Designing a nanobody against an Intestinimonas response regulator

The nanobody covers a surface of helices, adjoining loops and a little β-strand on its target, a response regulator transcription factor from Intestinimonas. All structures and binding effects described here come from computation, and none has been measured.

The target sequence, possibly one domain of the protein: MSVLYAKLMALIKRNQRNVLAGDRMEAGGITLDLARQKAFTEKREITLTPKEFALLRCLMQNKNMVMSREQLLIKCWGYDYEGESRAVDTHIKRLREKLGEHAACIKTVIKAGYRLEG

The starting nanobody: QVQLQESGGGLVQAGGSLRLSCAGSGRGFSTYAMAWFRQAPGKEREFVSSIMARGGRTVYRDSVKGRFTIARDNAANAVYLQMNSLKPEDTAVYYCAALKKFSPNDYWGQGTQVTVSS

A model of the two together, with the target as the first chain:
């Protein structure tokens, strides 16, 4: 358990690092529990396939950065996938459907890829 | 884990050629997919080309197919981008990236400037 420290910013940064590096990720009202491979919108669990979870994690880890379809293919499908990059689009669609209102945080950047904002 | 350094950028007239090099250090260079990205001022960083781990399949963005060739030399821990028939719209900072499958993190170089004058 972290002990409170004199400077608010140091405590916030330490707590953010502890959460980010180990067990959980949070952005745009979405929480990922990396140890259990579970996803939540606010406090309600949502059921993701392993591919959808990996895709969401990758976008959240690179929050506010455009991730190209090729980056997402390599990171979620691996080096041996020989299908079209539109598989990414299909999975983003499924992920958006499951995220409901929180789907708005996943932006399509035309001709460049996808970006999670939050 | 992996450190990357680009070189070979410069100023060239339209129609000319440049060869970019990316020197890698760190263990397991051959296990990463390697890619080139580029970013022009005021624009999003965009995918240019990739070559799969251990020298396999290559991928190119449509606008550079037939003009650019990616290659890697795992013994030298290097990846190259041969750029022919350069156009002013190819002007950008070019970044080398190491992309590990099933990992949200990538490794990036510092970039090398390519400027194509009309």
């Amino acid at each position: 358990m972290s002990v409170l420290y004199a400077k608010l910013m140091a405590l916030i940064k330490r707590n953010q690092r502890n959460v980010l590096a180990g067990d959980r990720m949070e952005a745009g009202g979405i929480t990922l529990d990396l140890a259990r491979q579970k996803a939540f919108t606010e406090k309600r669990e949502i059921t993701l396939t392993p591919k959808e979870f990996a895709l969401l994690r990758c976008l959240m880890q690179n929050k506010n950065m455009v991730m190209s379809r090729e980056q997402l293919l390599i990171k979620c499908w691996g080096y041996d996938y020989e299908g079209e990059s539109r598989a990414v689009d299909t999975h983003i669609k499924r992920l958006r459907e499951k995220l409901g209102e929180h789907a708005a945080c996943i932006k399509t950047v035309i001709k460049a890829g996808y970006r999670l904002e939050g | 884990q992996v450190q990357l350094q680009e070189s070979g950028g410069g100023l060239v007239q339209a129609g000319g050629s440049l060869r970019l090099s990316c020197a890698g250090s760190g263990r397991g260079f051959s296990t990463y997919a390697m890619a080139w990205f580029r970013q022009a001022p005021g624009k999003e960083r965009e995918f240019v080309s990739s070559i799969m781990a251990r020298g396999g399949r290559t991928v190119y963005r449509d606008s550079v197919k037939g003009r650019f060739t990616i290659a890697r030399d795992n013994a030298a821990n290097a990846v190259y981008l041969q750029m022919n028939s350069l156009k002013p719209e190819d002007t950008a900072v070019y970044y080398c990236a190491a992309l590990k499958k099933f990992s949200p993190n990538d490794y990036w170089g510092q970039g090398t400037q390519v400027t194509v004058s009309s």

Residues are numbered sequentially along each chain, not by an antibody scheme. Every mutation is in the binder, and each design is compared with the reference, the best design so far.

1. What happens with isoleucine in place of Pro104 and tyrosine in place of Asn105, both in CDR3? The modelled interface deteriorates, and the starting design stays the reference. Isoleucine only grazes target Gln61, where proline packed. Tyrosine reaches target Arg14, but position 105 loses its backbone hydrogen bond to target Lys75. Hydrogen bonds to target Glu70 and Tyr79 also disappear, suggesting a wider disturbance.

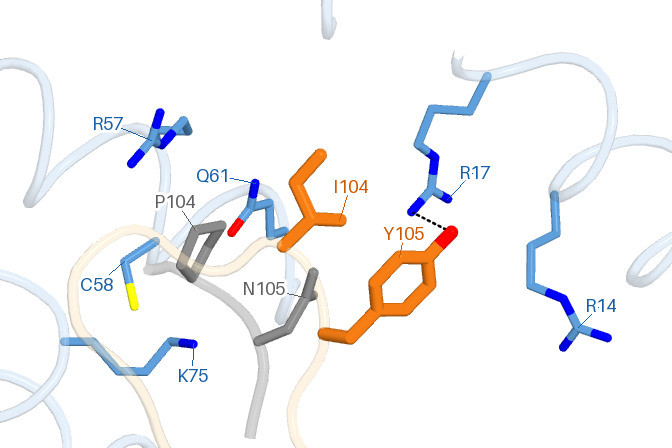
Isoleucine in place of Pro104 and tyrosine in place of Asn105, with old side chains gray, new ones orange and target residues, including Arg14, Gln61 and Lys75, blue. Here and below, any dashes link polar atoms that lie close in one sampled model; some don't hold up in repeat predictions, and the text doesn't count them.

2. How does isoleucine in place of Thr31, in CDR1, fare? It is predicted to be tolerated, with no gain, and is not kept. Either residue bonds to target Tyr79 through its backbone, which may explain why the side chain matters little.

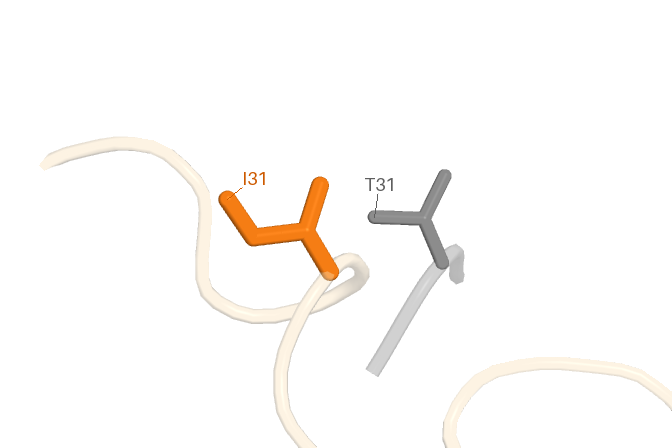
Isoleucine in place of Thr31, with no target residue near enough to draw.

3. What does aspartate in place of Phe102 do in CDR3? The modelled interface improves, and this design becomes the reference. Phenylalanine lay against target Cys76, Trp77 and Gly78. Aspartate gives up that packing for a salt bridge with target Arg57, while keeping the backbone-to-backbone hydrogen bond with target Lys75. The charge pairing appears to outweigh both the lost packing and some lost contacts with target Tyr79.

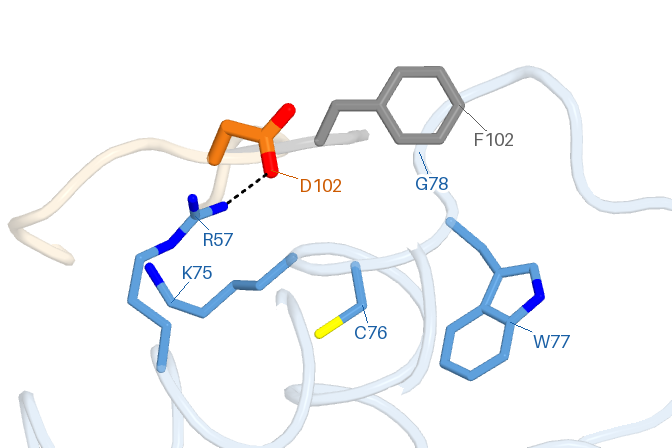
Aspartate in place of Phe102, with target Arg57 and Lys75 through Gly78.

4. What follows from serine in place of Lys101 and glutamine in place of Ser103, in CDR3? The design is predicted to bind far worse and is dropped. Lys101 sat near the like charge of target Lys51, but also stretched along target Lys75 through Gly78. Serine removes that repulsion yet touches only Lys75, to which position 103 keeps its backbone bond. Lost packing may contribute, though the two mutations cannot be separated.

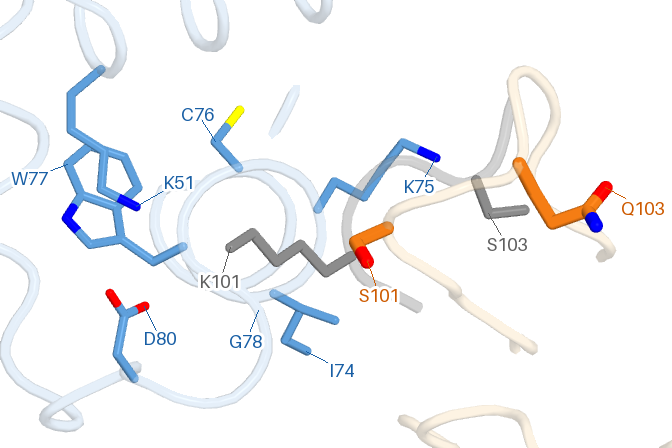
Serine in place of Lys101 and glutamine in place of Ser103, with target Lys51 and Ile74 through Gly78.

5. How does the interface respond to threonine in place of Asp106, in CDR3? It deteriorates sharply in the model, so aspartate stays. The carboxylate made a salt bridge with target Lys75 and a hydrogen bond to target Gln71. Neutral threonine manages only a hydrogen bond to Lys75, which suggests that the negative charge matters here.

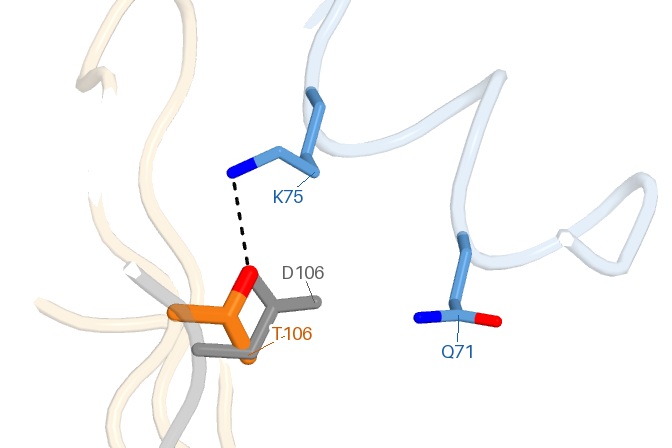
Threonine in place of Asp106, with target Gln71 and Lys75.

6. What is the effect of serine in place of Ala53, in CDR2? Predicted binding is about the same, and the reference stands. Serine keeps alanine's packing against target Tyr79 and adds a hydrogen bond to it. Binder Thr31 loses its own bond to that tyrosine, so the changes may cancel.

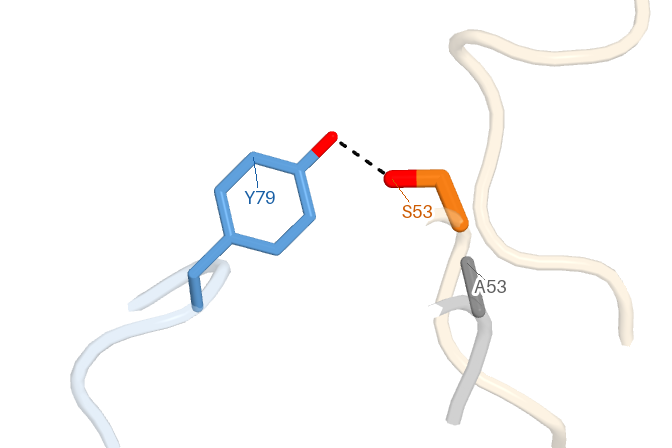
Serine in place of Ala53, beside target Tyr79.

7. What comes of leucine in place of Lys101 with glutamine in place of Pro104? The pair is predicted to be severely damaging and is discarded. In the reference, the lysine runs along target Lys75 through Gly78 and the proline brushes target Gln61. The new design cannot be placed reliably on the target, so there are no new contacts to explain the loss.

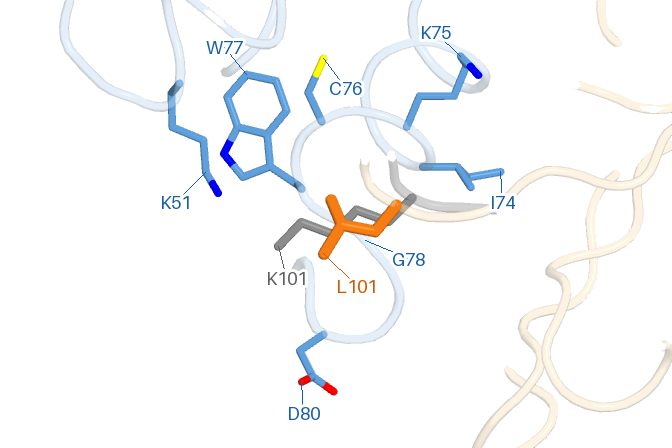
Leucine in place of Lys101, with target Lys51, Ile74 through Gly78 and Asp80.

8. How do arginine in place of Ser50 and isoleucine in place of Arg54 work out in CDR2? The design is predicted to bind worse, and neither is kept. Arg50 rests on target Ile74, which serine hardly reached, but binder Met52 loses its contact there. Ile54 gives up most of arginine's packing against target Tyr79, and binder Asp106 loses its hydrogen bond to target Gln71. The new contact seems not to repay these losses.

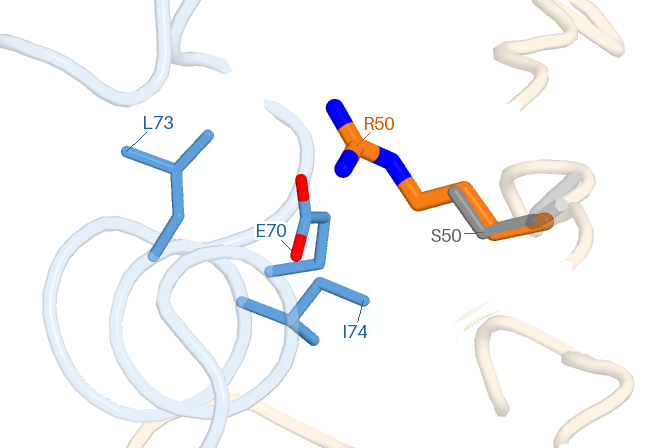
Arginine in place of Ser50, with target Glu70, Leu73 and Ile74.

9. What about threonine in place of Tyr32, in CDR1, with glycine in place of Asp102? The modelled interface deteriorates greatly, leaving the reference unchanged. Threonine loses tyrosine's faint contact with target Tyr79. Glycine keeps the backbone bond to target Lys75 but cannot pair with target Arg57, and framework Glu44 slips off target Val109 and Ala112. The missing salt bridge and a looser loop are plausible causes, though neither mutation is tested alone.

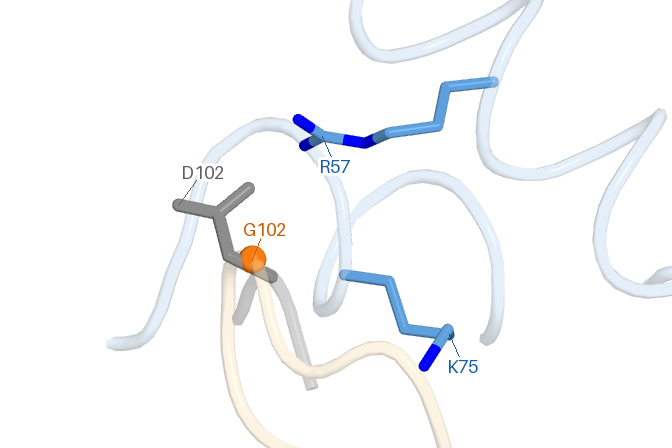
Glycine in place of Asp102, with target Arg57 and Lys75.

10. What results from phenylalanine in place of Ser103 and serine in place of Pro104? The pair is predicted to be advantageous, and both enter the reference. The binder shifts, and Phe103 settles against target Ala54, Arg57, Cys58 and Gln61, its backbone bonding to target Asn62. The backbone bond to target Lys75 passes from position 103 to Ser104, where proline only skimmed Gln61. Covering this helix face with a ring probably helps, although removing proline may be what allows it. Elsewhere, framework Phe37 gains contact with target Ser68, while binder Thr31 and Ala53 leave target Tyr79.

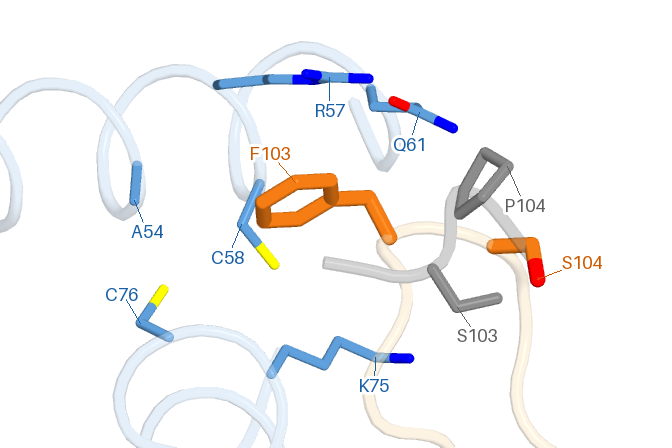
Phenylalanine in place of Ser103 and serine in place of Pro104, with target Ala54, Arg57, Cys58, Gln61 and Lys75.

11. How does serine in place of Ala53 behave in this shifted pose? Again it is predicted to be tolerated without benefit, so alanine remains. Neither residue now makes lasting contact with the target, which fits the neutral result.

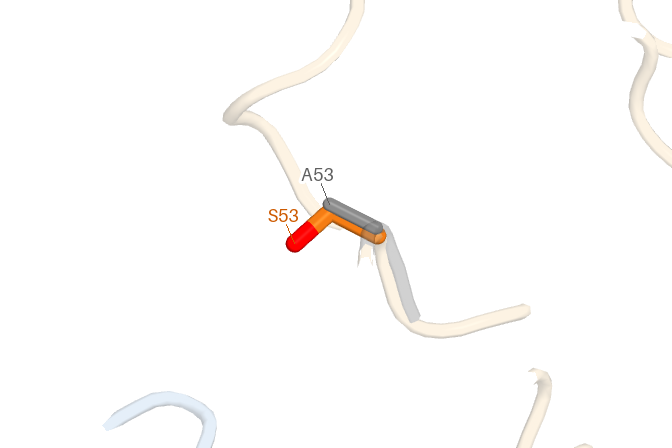
Serine in place of Ala53, with no target residue close enough to show.

12. What do serine in place of Asp102 and tryptophan in place of Ser104 bring? Predicted binding worsens, and the design is set aside. Both positions bond to target Lys75 through their backbones before and after, so the contacts do not explain the decline.

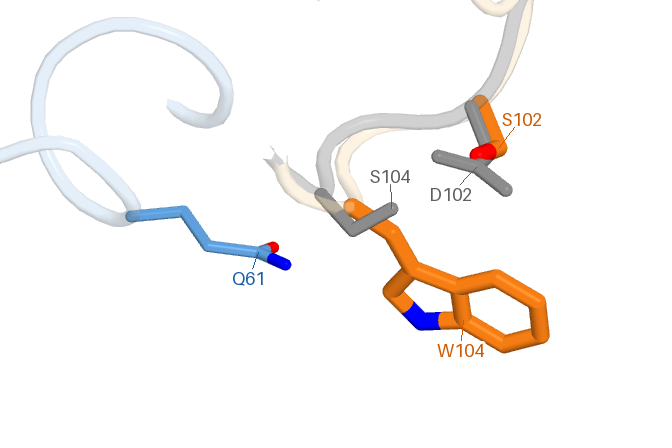
Serine in place of Asp102 and tryptophan in place of Ser104, with target Gln61.

13. What is predicted for asparagine in place of Leu99, in CDR3? The design is expected to bind far worse, and leucine stays. Leucine packs against target Ile74 and bonds through its backbone to target Tyr79, whereas the asparagine design finds no dependable binding position. A polar amide is probably a poor partner for the hydrophobic isoleucine.

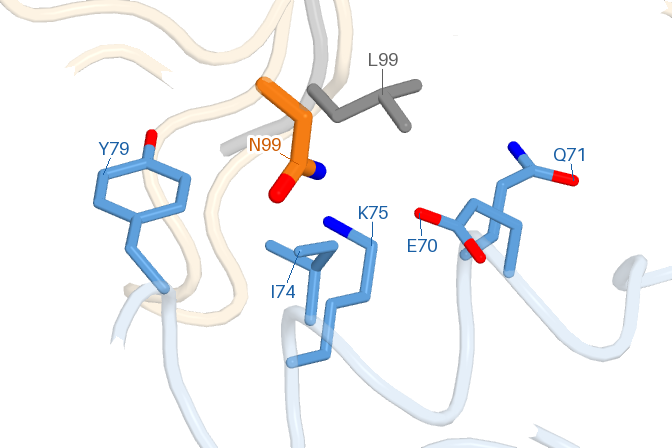
Asparagine in place of Leu99, laid onto the reference pose, with target Gln71, Ile74, Lys75 and Tyr79.

14. How does glycine in place of Leu99 combine with leucine in place of Phe103? Together they are predicted to be highly damaging, and neither is retained. Glycine removes the side chain that met target Ile74, while leucine replaces the ring lying on target Ala54, Arg57, Cys58 and Gln61. Both patches could suffer, but the modelled complex is too uncertain to show how.

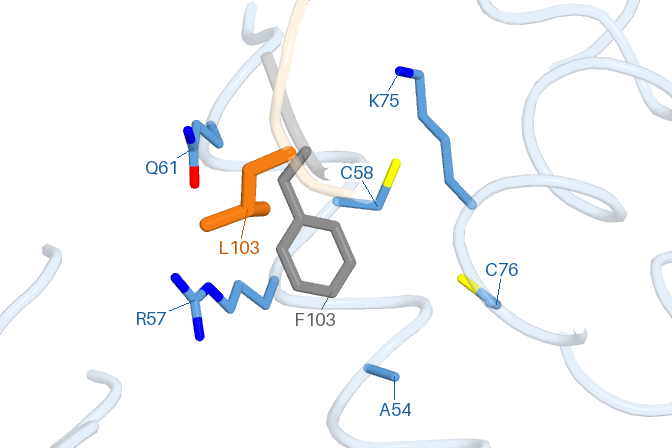
Leucine in place of Phe103, laid onto the reference pose, with target Ala54, Arg57, Cys58 and Gln61.

15. What happens with proline in place of Lys101 and tyrosine in place of Asn105? The modelled interface deteriorates steeply, and the reference holds. Beforehand, Lys101 leans on target Tyr79, and Asn105 lightly touches target Asn62 and Met65. Afterwards no trustworthy arrangement emerges, so this design alone cannot show which mutation is responsible.

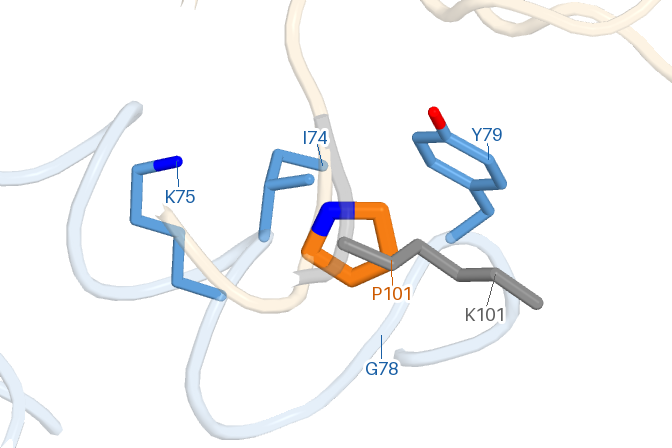
Proline in place of Lys101, laid onto the reference pose, with target Ile74, Lys75, Gly78 and Tyr79.

16. Where do glutamate in place of Ser50 and tyrosine in place of Phe103 lead? The design is predicted to bind much worse and is not kept. Ser50 hydrogen-bonds to target Glu70, so glutamate could bring two negative charges together. Tyrosine adds a hydroxyl to the ring packed by target Cys58 and its neighbours. Either might be costly, but without a reliable pose both explanations remain conjecture.

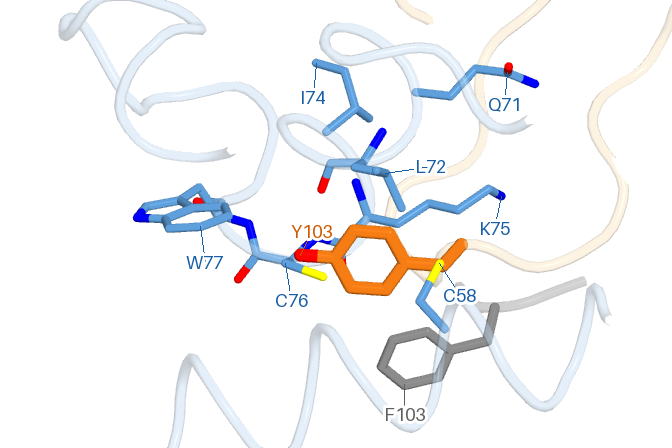
Tyrosine in place of Phe103, laid onto the reference pose, with target Cys58, Leu72, Lys75 and Cys76.

17. What happens with proline in place of Lys101 and serine in place of Asn105? The modelled interface improves, and both mutations are kept. Proline preserves the packing against target Tyr79, serine just brushes target Asn62, and binder Ala33 gains a backbone hydrogen bond to Tyr79. Design 15 differs only in having tyrosine at 105, so serine is strongly favored over it here, perhaps because space is limited. How proline and serine share the gain over the reference is unresolved.

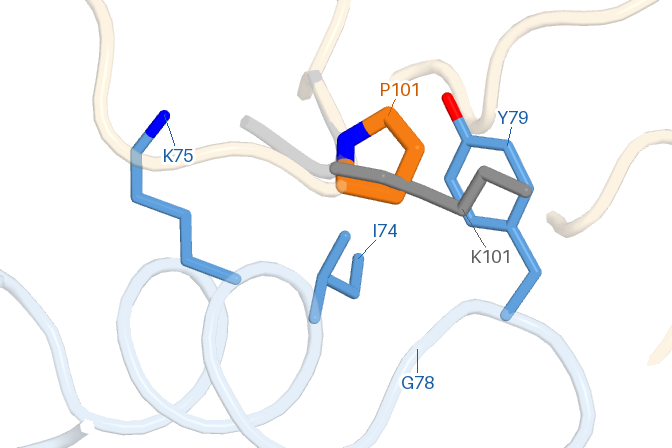
Proline in place of Lys101, with target Ile74, Lys75, Gly78 and Tyr79.

Design 17 is the best overall. It carries Pro101, Asp102, Phe103, Ser104 and Ser105, all in CDR3, has a confidently modelled interface, and is predicted to bind far better than the start.

Its sequence: QVQLQESGGGLVQAGGSLRLSCAGSGRGFSTYAMAWFRQAPGKEREFVSSIMARGGRTVYRDSVKGRFTIARDNAANAVYLQMNSLKPEDTAVYYCAALKPDFSSDYWGQGTQVTVSS

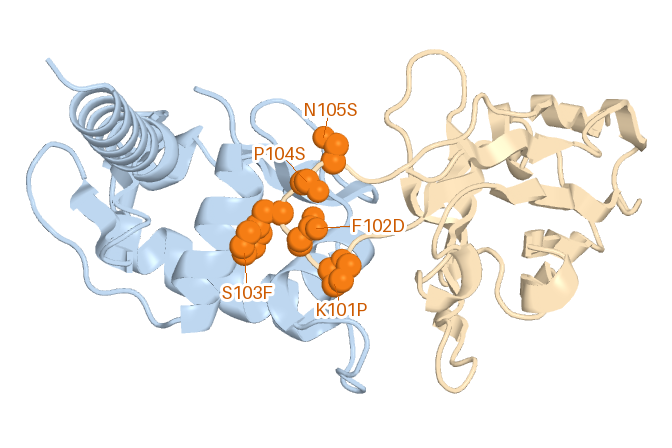
The whole final complex, with the target pale blue, the binder pale orange and the side chains that differ from the start as orange spheres.

For this target, the predictions favor hydrophobic packing flanked by matched charges. In CDR3, they favor leucine at 99 against target Ile74, phenylalanine at 103 against target Ala54, Arg57 and Cys58, and aspartate at 106 to engage target Lys75 and Gln71. The backbones of binder Asp102 and Ser104 also hold Lys75. Aspartate is the best residue tried at 102, although its salt bridge does not persist after the pose shifts. Binder Ala33, Leu99 and Pro101 meet target Tyr79 through packing and backbone bonds.

Around this core, the favored design keeps small, polar Ser50 and aromatic Phe47 at target Glu70, hydrophobic Met52 on target Ile74, and Phe37 against target Ser68 and Gln71. Binder Glu44 pairs with target Arg115, and the binder's own Arg57 bonds to the backbone of target Tyr81.

The predictions argue most directly against polar asparagine at 99, neutral threonine at 106 and bulky tyrosine at 105. Long charged residues at 50, larger side chains at 104 and substitutes for Asp102 or Phe103 also look unfavorable, but that evidence comes from paired mutations.